Mutating an antibody Fv against a FeoC-domain protein

Target, an HTH-type FeoC domain-containing transcriptional regulator: MLVTSIRDYVQLKGRAELQDIARHFRIPNSATAQMLDFWIKKGSIEQITIGDNQSACTPNQCKTCSGCNITQQIVYVWLNK

Starting Fv: VH: EVQLVESGGGLVQPGGSLRLSCAASEFTISNVIMSWVRQAPGKGLEWVSVIASSRYINYADSVKGRFTISRDSSKNTLYLQMNSLRAEDTAVYYCARNGISFDIDYWGQGTLVTVSS VL: DIQMTQPPSPLFASVGDRVTITCRASQSIEDNLAWYQQKPGKAPKLLIYKASNLQSGVPSRFSGSGSETEFTLTISSLQPDDFATYYCQQAFGKHWTFGQGTKVEIK

Here is the predicted structure of the unmutated complex.
């Protein structure tokens, strides 16, 4: 199952960027983020925003936002140890 | 410019404890991934610990159970609490800021910890 | 843990030489490889991240290549400032490891 394979990949690395996950599984970023949202809601994965904390845009709010701060970056980390 | 300034190193006996501090400037320490990396005199680099959030903290096996990484957002400071110190913990300890690709884009100057009788 | 292997030190070279340093991972790390330069008494400095991306402020004579298990740092024309120790680092797994370092010394 692709949803569980994405979980297992994040678990293997301990953390992974959205772009790297999407490229590894050859799926669009938007579909990848939706599947990761499933595991975030389950409490297995946490989304961390890295960069300037003065930006009003976040990855969850910025899917259509053209004014995002380019120094903000998103990583997913595995929580169940 | 980004600066990381370590302090708290020194001479300590085996079994002792020491707390390292790393003061950060020009960025908010709680919004980034931070690490400790050490280098024994004349030896290579060894990753010690990482903190990415209150829920994501990892340690090298050699220090797990003895060392604790933490940060204080109000002081913009990273800490490494080192307990049950051993001679093999003797090293220069570097405070490090990780990029999203898990590379280390900024290093402090290091603080020397010597564990000796 | 993933073992990272670099050539034995020292590697002797002259100013103007093309210098290559290899790094081998004990298992695939995809492109999760960084290169650092360290001079005596100084903290390391990032040169290359994600195997092939040049860090801002690093001279263009430095380049990185490779993926999976085999990686190379190349200095196209060695300068006097480039005599230093070079470390590779994997950031693929939960525990990050460095190669043992390769010291580039004057011939």
């Amino acid at each position: 199952m692709l949803v569980t394979s994405i979980r297992d990949y994040v678990q293997l690395k301990g953390r992974a960027e959205l772009q790297d996950i999407a490229r590894h599984f050859r799926i669009p970023n938007s579909a990848t983020a939706q599947m990761l949202d499933f595991w975030i809601k389950k409490g297995s994965i946490e989304q961390i925003t890295i960069g300037d904390n003065q930006s009003a845009c976040t990855p969850n709010q910025c899917k259509t936002c053209s004014g995002c701060n380019i120094t903000q970056q998103i990583v997913y980390v595995w929580l169940n140890k | 410019e980004v600066q990381l300034v370590e302090s708290g190193g020194g001479l300590v006996q085996p079994g002792g404890s020491l707390r390292l501090s790393c003061a950060a400037s020009e960025f908010t320490i709680s919004n980034v991934i931070m690490s400790w990396v050490r280098q024994a005199p004349g030896k290579g680099l060894e990753w010690v610990s990482v903190i990415a959030s209150s829920r994501y903290i990892n340690y090298a096996d050699s220090v797990k159970g003895r060392f604790t990484i933490s940060r204080d957002s109000s002081k913009n400071t990273l800490y490494l609490q080192m307990n049950s110190l051993r001679a093999e913990d003797t090293a220069v300890y570097y405070c490090a800021r990780n990029g999203i690709s898990f590379d280390i884009d900024y290093w402090g100057q290091g603080t020397l910890v010597t564990v000796s009788s | 843990d993933i073992q990272m292997t670099q050539p034995p030190s020292p590697l002797f070279a002259s100013v103007g030489d093309r210098v290559t340093i290899t790094c081998r991972a004990s298992q695939s790390i995809e492109d999760n490889l960084a290169w650092y330069q360290q001079k005596p008494g100084k903290a390391p400095k990032l040169l290359i991240y994600k195997a092939s991306n040049l860090q801002s402020g690093v001279p263009s004579r430095f380049s990185g290549s490779g993926s999976e298990t085999e990686f190379t740092l190349t200095i196209s024309s060695l300068q006097p400032d480039d005599f230093a120790t070079y470390y590779c680092q994997q950031a693929f797994g939960k525990h990050w490891t460095f190669g043992q370092g390769t010291k580039v010394e004057i011939k």

Residues are numbered sequentially along each chain, not by an antibody scheme. Antibody residues carry VH or VL, and all others belong to the target. Every structure and binding effect here was computed, not measured, and may be mistaken.

The site had two sides. VH lay mainly against strands bearing Glu46, Ile48, Ile50, Val75 and Val77, a largely hydrophobic surface. VL faced a more charged, helical region around Tyr9, Lys13 and Asp20. Between them ran a loop carrying Arg15 and Glu17, which both chains touched.

1. VH Asn31→Lys with VH Ile100→Val strengthened the modelled interaction. In CDR-H1, the asparagine had only grazed Thr49, Ile50 and Gly51, whereas the lysine made a backbone-to-backbone hydrogen bond with Gly51, a contact that does not use its charge. In CDR-H3, the smaller valine kept the packing on Glu17 and Gln73 but gave up Val75, and VH Phe102 picked up Ala16. Either mutation could have been responsible, and both were carried forward.

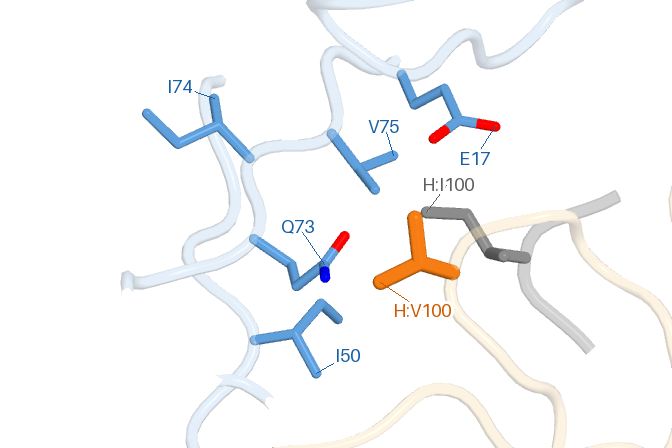
VH Ile100→Val near Glu17, Gln73 and Val75, with the old side chain gray, the new one orange and target residues blue. Throughout, dashed lines are the polar contacts of just the one model drawn; a bond that most other predictions lack is treated as absent in the text.

2. With VH Tyr56→Ser, VH Phe102→Tyr and VL Phe92→Leu, the modelled interaction became far weaker. VH Tyr56 had packed on Gly14, Arg15 and Val77 and hydrogen-bonded to Arg15. VH Phe102 had lain against Arg15, Ala16 and Val75, and VL Phe92 against Lys13. The variant could not be placed reliably on the target, leaving no new contacts to read. Altering three aromatic contacts at once may have removed too much support.

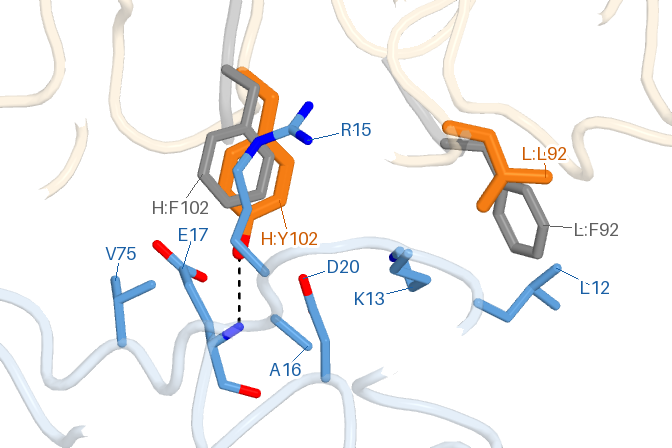
VH Phe102→Tyr and VL Phe92→Leu, with Lys13, Arg15, Ala16 and Val75.

3. VL Phe92→Leu alone weakened the modelled interaction. The CDR-L3 ring had rested on Lys13, while leucine merely brushed Lys13 and Arg15. The antibody shifted, losing the hydrogen bond from VH Ser101 to Glu17 and the packing of VH Tyr56 on Gly14 and VH Phe102 on Ala16. In this background, the ring apparently helped hold the orientation.

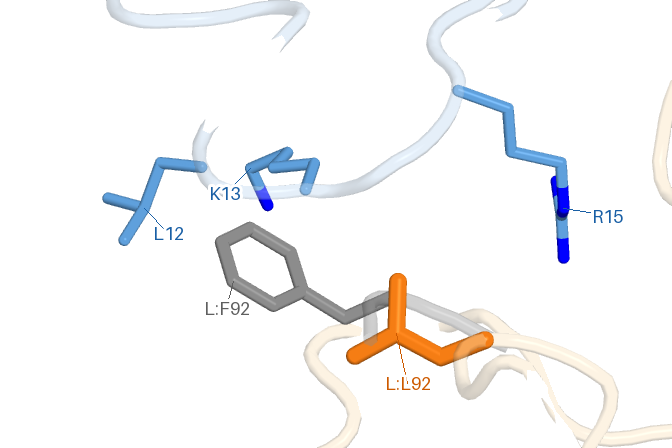
VL Phe92→Leu beside Leu12, Lys13 and Arg15.

4. The combination of VH Ile29→Val, VL Asn32→Asp and VL Ala91→Leu gave a stronger modelled interaction. In CDR-L1, the asparagine had made only glancing contact with Lys13 and Asp20, but aspartate formed salt bridges with both Lys13 and Arg15. VL Leu91 and VH Ser101 each gained a backbone hydrogen bond to Arg15, while VH position 29 had no lasting contact either way. A few contacts went, including the bond from VL Glu30 to His24. An acid pairing with two basic residues is an attractive explanation, though it was not tested alone. All three mutations joined the best design so far.

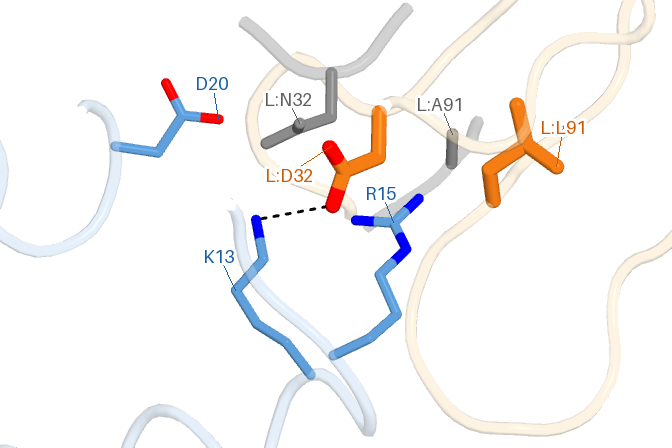
VL Asn32→Asp and VL Ala91→Leu, with Lys13, Arg15 and Asp20.

5. Introducing VH Ser53→Pro and VH Ser101→Pro made the modelled interaction weaker. In CDR-H2, VH Pro53 still packed on Ile48 but lacked the serine's hydrogen bond to Glu46. VH Pro101 packed on Glu17 in place of hydrogen bonds to Glu17 and Arg15. The antibody moved, and VH Arg55 lost its packing on Glu46 and Leu79. Proline has neither a hydroxyl nor a backbone NH, which plausibly made it a poor substitute at these polar contacts.

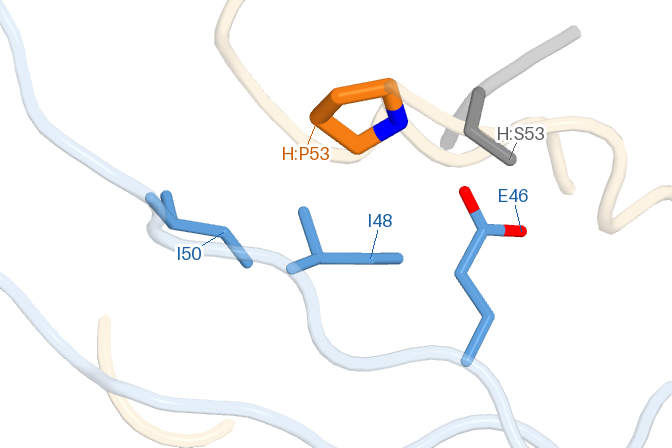
VH Ser53→Pro next to Glu46, Ile48 and Ile50.

6. VL Lys50→Ser plus VL Gly93→Asp also weakened the modelled interaction. The CDR-L2 lysine had sat close to the like-charged Lys13 but formed a salt bridge with Asp20, and serine made no persistent contact. The glycine's backbone had bonded to that of Lys13, whereas aspartate only skimmed Leu12, Lys13 and Arg15. The binding position changed, and VH Ser101 lost both hydrogen bonds. Any relief of repulsion seems to have been outweighed, and an extra acid near the basic patch did not rescue the variant.

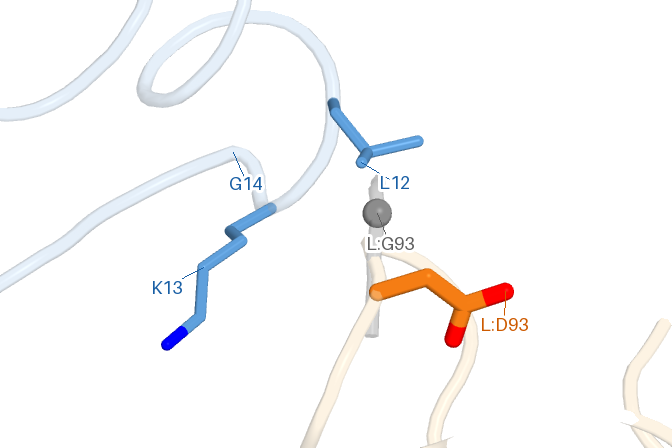
VL Gly93→Asp alongside Leu12, Lys13 and Gly14.

7. VL Phe92→Leu, now made on the design from variant 4, strengthened the modelled interaction. Phenylalanine had packed on Leu12 and Lys13. Leucine kept only Lys13, and VH Lys31 gained packing on Gly51, which hardly explains the gain. The same mutation had been unfavorable in variant 3, so its effect depended on the background. Perhaps the contacts acquired in variant 4 now held the antibody in place without the ring. The leucine was kept.

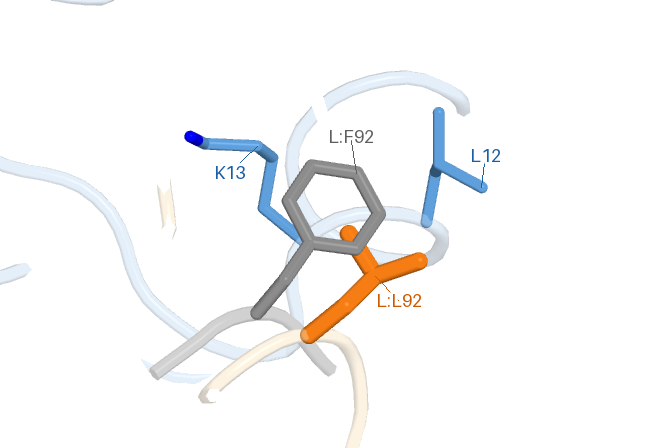
VL Phe92→Leu with Leu12 and Lys13.

8. After VH Thr28→Val, VL Glu30→Asp and VL Gly93→Ser, the modelled interaction was weaker. VL Glu30 had packed on Tyr9, hydrogen-bonded to it and formed a salt bridge with Lys13. Aspartate, one carbon shorter, kept only the salt bridge. VL Ser93 preserved the backbone bond to Lys13, VH position 28 made no steady contact before or after, and VH Lys31 lost its packing on Gly51. The acid's shorter reach is the likeliest cause, though not an isolated one.

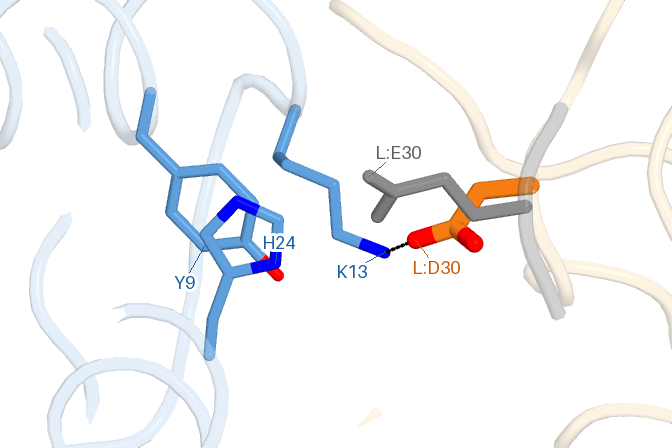
VL Glu30→Asp with Tyr9, Lys13 and His24.

9. VH Phe27→Met, VH Ser101→Ile and VL Lys94→Val left the modelled interaction essentially unchanged. VH Phe27 and VL Lys94 had only slight contacts, with Asp52 and with Asn80 and Lys81 respectively, and their replacements had none that lasted. VH Ile101 lost the hydrogen bond to Glu17 but retained the backbone bond to Arg15, while VH Phe102 came off Val75. The serine hydroxyl therefore looked dispensable in this combination. The mutations were not carried forward.

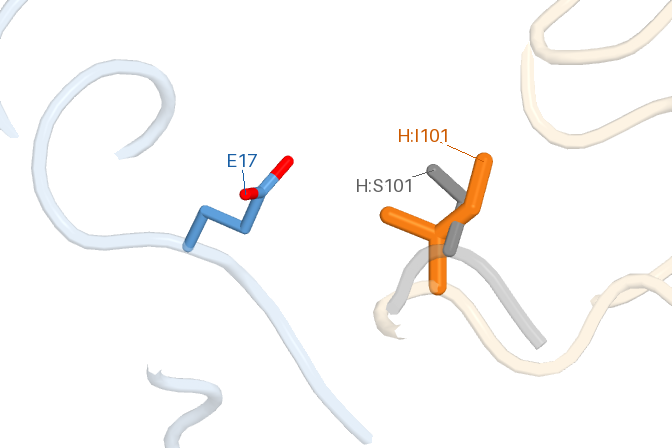
VH Ser101→Ile beside Glu17.

10. Pairing VH Tyr56→Ser with VH Asp105→Glu produced a weaker modelled interaction. The CDR-H2 tyrosine had covered Val77 and Leu79, and serine barely reached them. Neither acid at VH position 105 engaged the target. VL Lys50 also lost a salt bridge with Glu17, and VH Lys31 its packing on Gly51. The missing ring was the more obvious suspect.

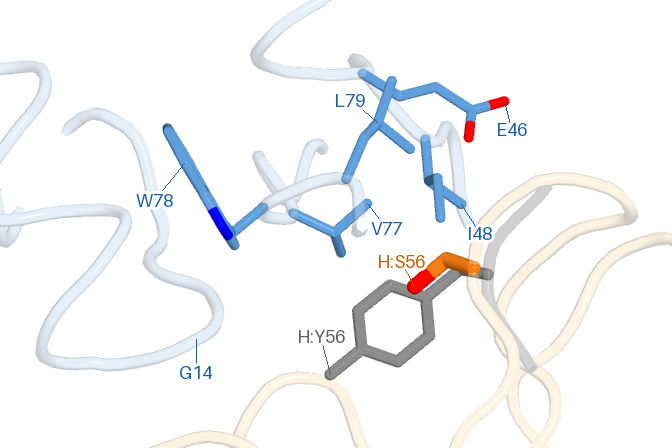
VH Tyr56→Ser with Glu46, Val77, Trp78 and Leu79.

11. VH Tyr56→Ser with VL Gln55→His likewise weakened the modelled interaction. Serine packed on Val77 this time but not on Leu79, and VL position 55 had no stable contact in either form. VH Asn58 gained a hydrogen bond to Arg15, but VH Ser101 lost its own bond to that residue and VH Val100 came off Glu17.

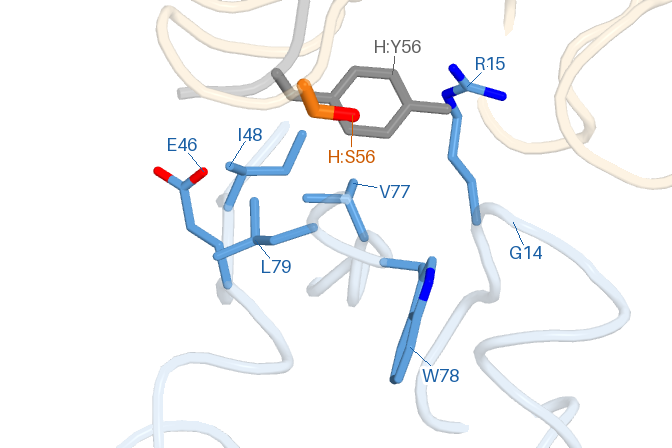
VH Tyr56→Ser with Arg15, Val77 and Leu79.

12. VH Val32→Met, VH Ser101→Trp and VL Asp32→Trp made the modelled interaction much weaker. VL Trp32 had no sustained contact where the aspartate had bridged Lys13 and Arg15. VH Trp101 packed on Glu17 but made neither of the serine's hydrogen bonds. VH Met32 packed on Asp52, which valine had only grazed, yet the antibody shifted and VH Lys31 lost its hold on Gly51. Two bulky rings probably suited this charged region poorly.

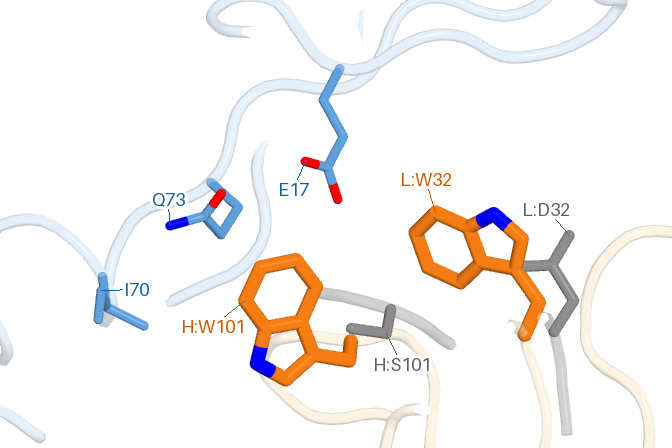
VH Ser101→Trp and VL Asp32→Trp with Glu17, Ile70 and Gln73, the old binder overlaid on the new pose.

13. On its own, VH Tyr56→Ser gave a weaker modelled interaction. Serine retained Val77 and lost Leu79. Although VH Asn58 and VL Trp96 gained contacts with Arg15, that arginine lost its salt bridge with VL Asp32 and its bond to the VH Ser101 backbone. This mutation was thus enough to do harm, suggesting that the ring both covered a hydrophobic patch and steadied the contacts around Arg15.

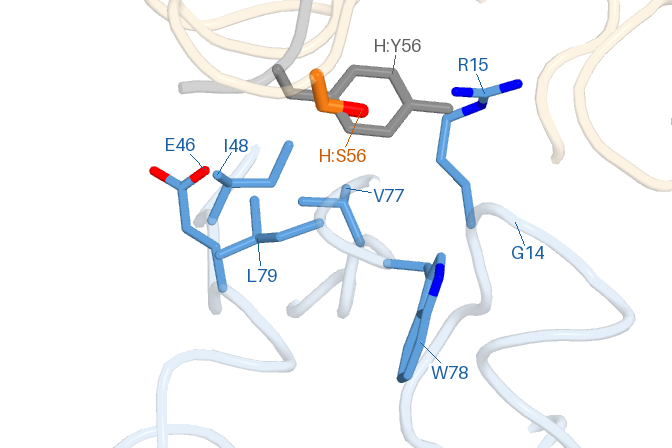
VH Tyr56→Ser with Gly14, Arg15, Val77 and Leu79.

14. Combining VH Tyr56→Ser with VH Asn98→Ala weakened the modelled interaction. Serine again lost Leu79, but packed on Val77 and hydrogen-bonded to the Trp78 backbone. VH position 98 made no regular contact as either residue. The antibody settled differently, with the backbones of VH Arg55 and VH Ile57 bonding to Asn80, while packing on Glu17, Glu46 and Gly51 was lost. The new hydrogen bonds evidently did not compensate.

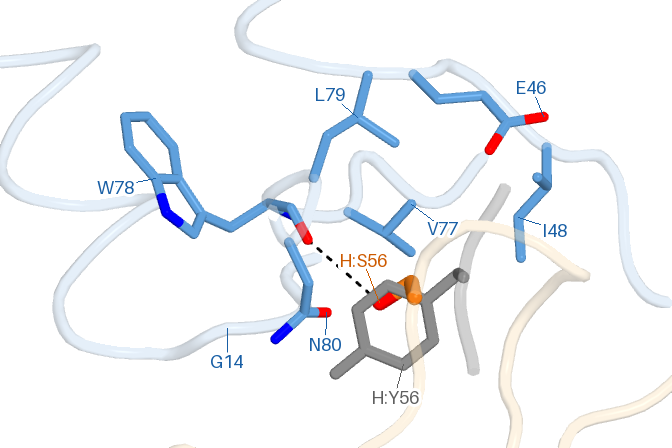
VH Tyr56→Ser with Val77, Trp78, Leu79 and Asn80.

15. With VH Ser54→Arg and VL Gln55→His, the modelled interaction stayed about the same. Neither position made a consistent target contact before or after, so the added charge apparently found no partner. These mutations were not retained.

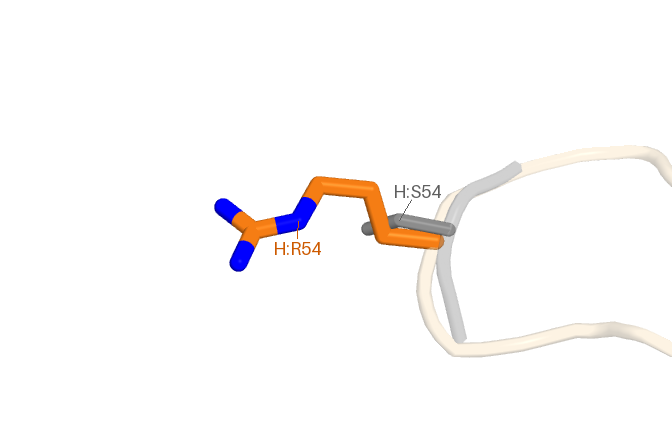
VH Ser54→Arg, with no target residue near enough to be drawn.

The best design overall was variant 7, carrying VH Ile29→Val, Asn31→Lys and Ile100→Val, and VL Asn32→Asp, Ala91→Leu and Phe92→Leu. Its modelled interaction was far stronger than that of the starting Fv, and its interface was predicted with moderate confidence.

Final sequence: VH: EVQLVESGGGLVQPGGSLRLSCAASEFTVSKVIMSWVRQAPGKGLEWVSVIASSRYINYADSVKGRFTISRDSSKNTLYLQMNSLRAEDTAVYYCARNGVSFDIDYWGQGTLVTVSS VL: DIQMTQPPSPLFASVGDRVTITCRASQSIEDDLAWYQQKPGKAPKLLIYKASNLQSGVPSRFSGSGSETEFTLTISSLQPDDFATYYCQQLLGKHWTFGQGTKVEIK

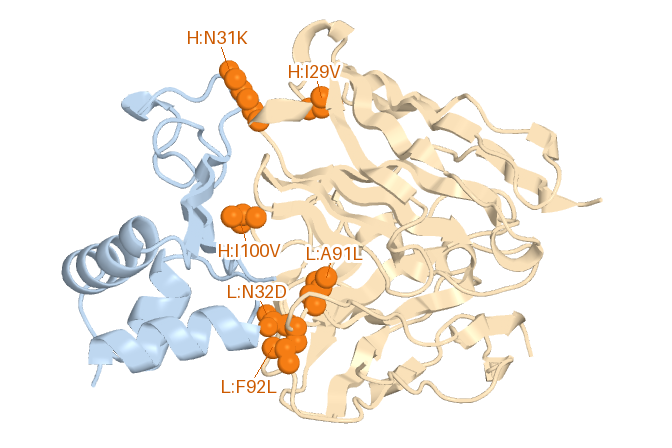
The whole final complex, with the target pale blue, the binder pale orange and side chains that differ from the start as orange spheres.

On the helical side, the predictions favor matched charges: an aspartate at VL 32 for Lys13 and Arg15, a glutamate at VL 30 long enough to reach Tyr9, and a lysine at VL 50 for Glu17 and Asp20. On the strands they favor hydrophobic cover, most clearly VH Tyr56 over Val77 and Leu79, accompanied by VH Ile33, Val100 and Phe102 over Ile50 and Val75. The best design also used VH Ser53 to bond to Glu46, and backbone hydrogen bonds from VH 31 to Gly51, VL 93 to Lys13, and VH 101 and VL 91 to Arg15. Leucine at VL 92 was preferred only once the mutations of variant 4 were present.

The predictions argue most firmly against shrinking VH Tyr56 to serine. From combined mutations, they also disfavor proline at VH 53 and 101, tryptophan at VH 101 and VL 32, a shorter acid at VL 30, and serine at VL 50 with aspartate at VL 93.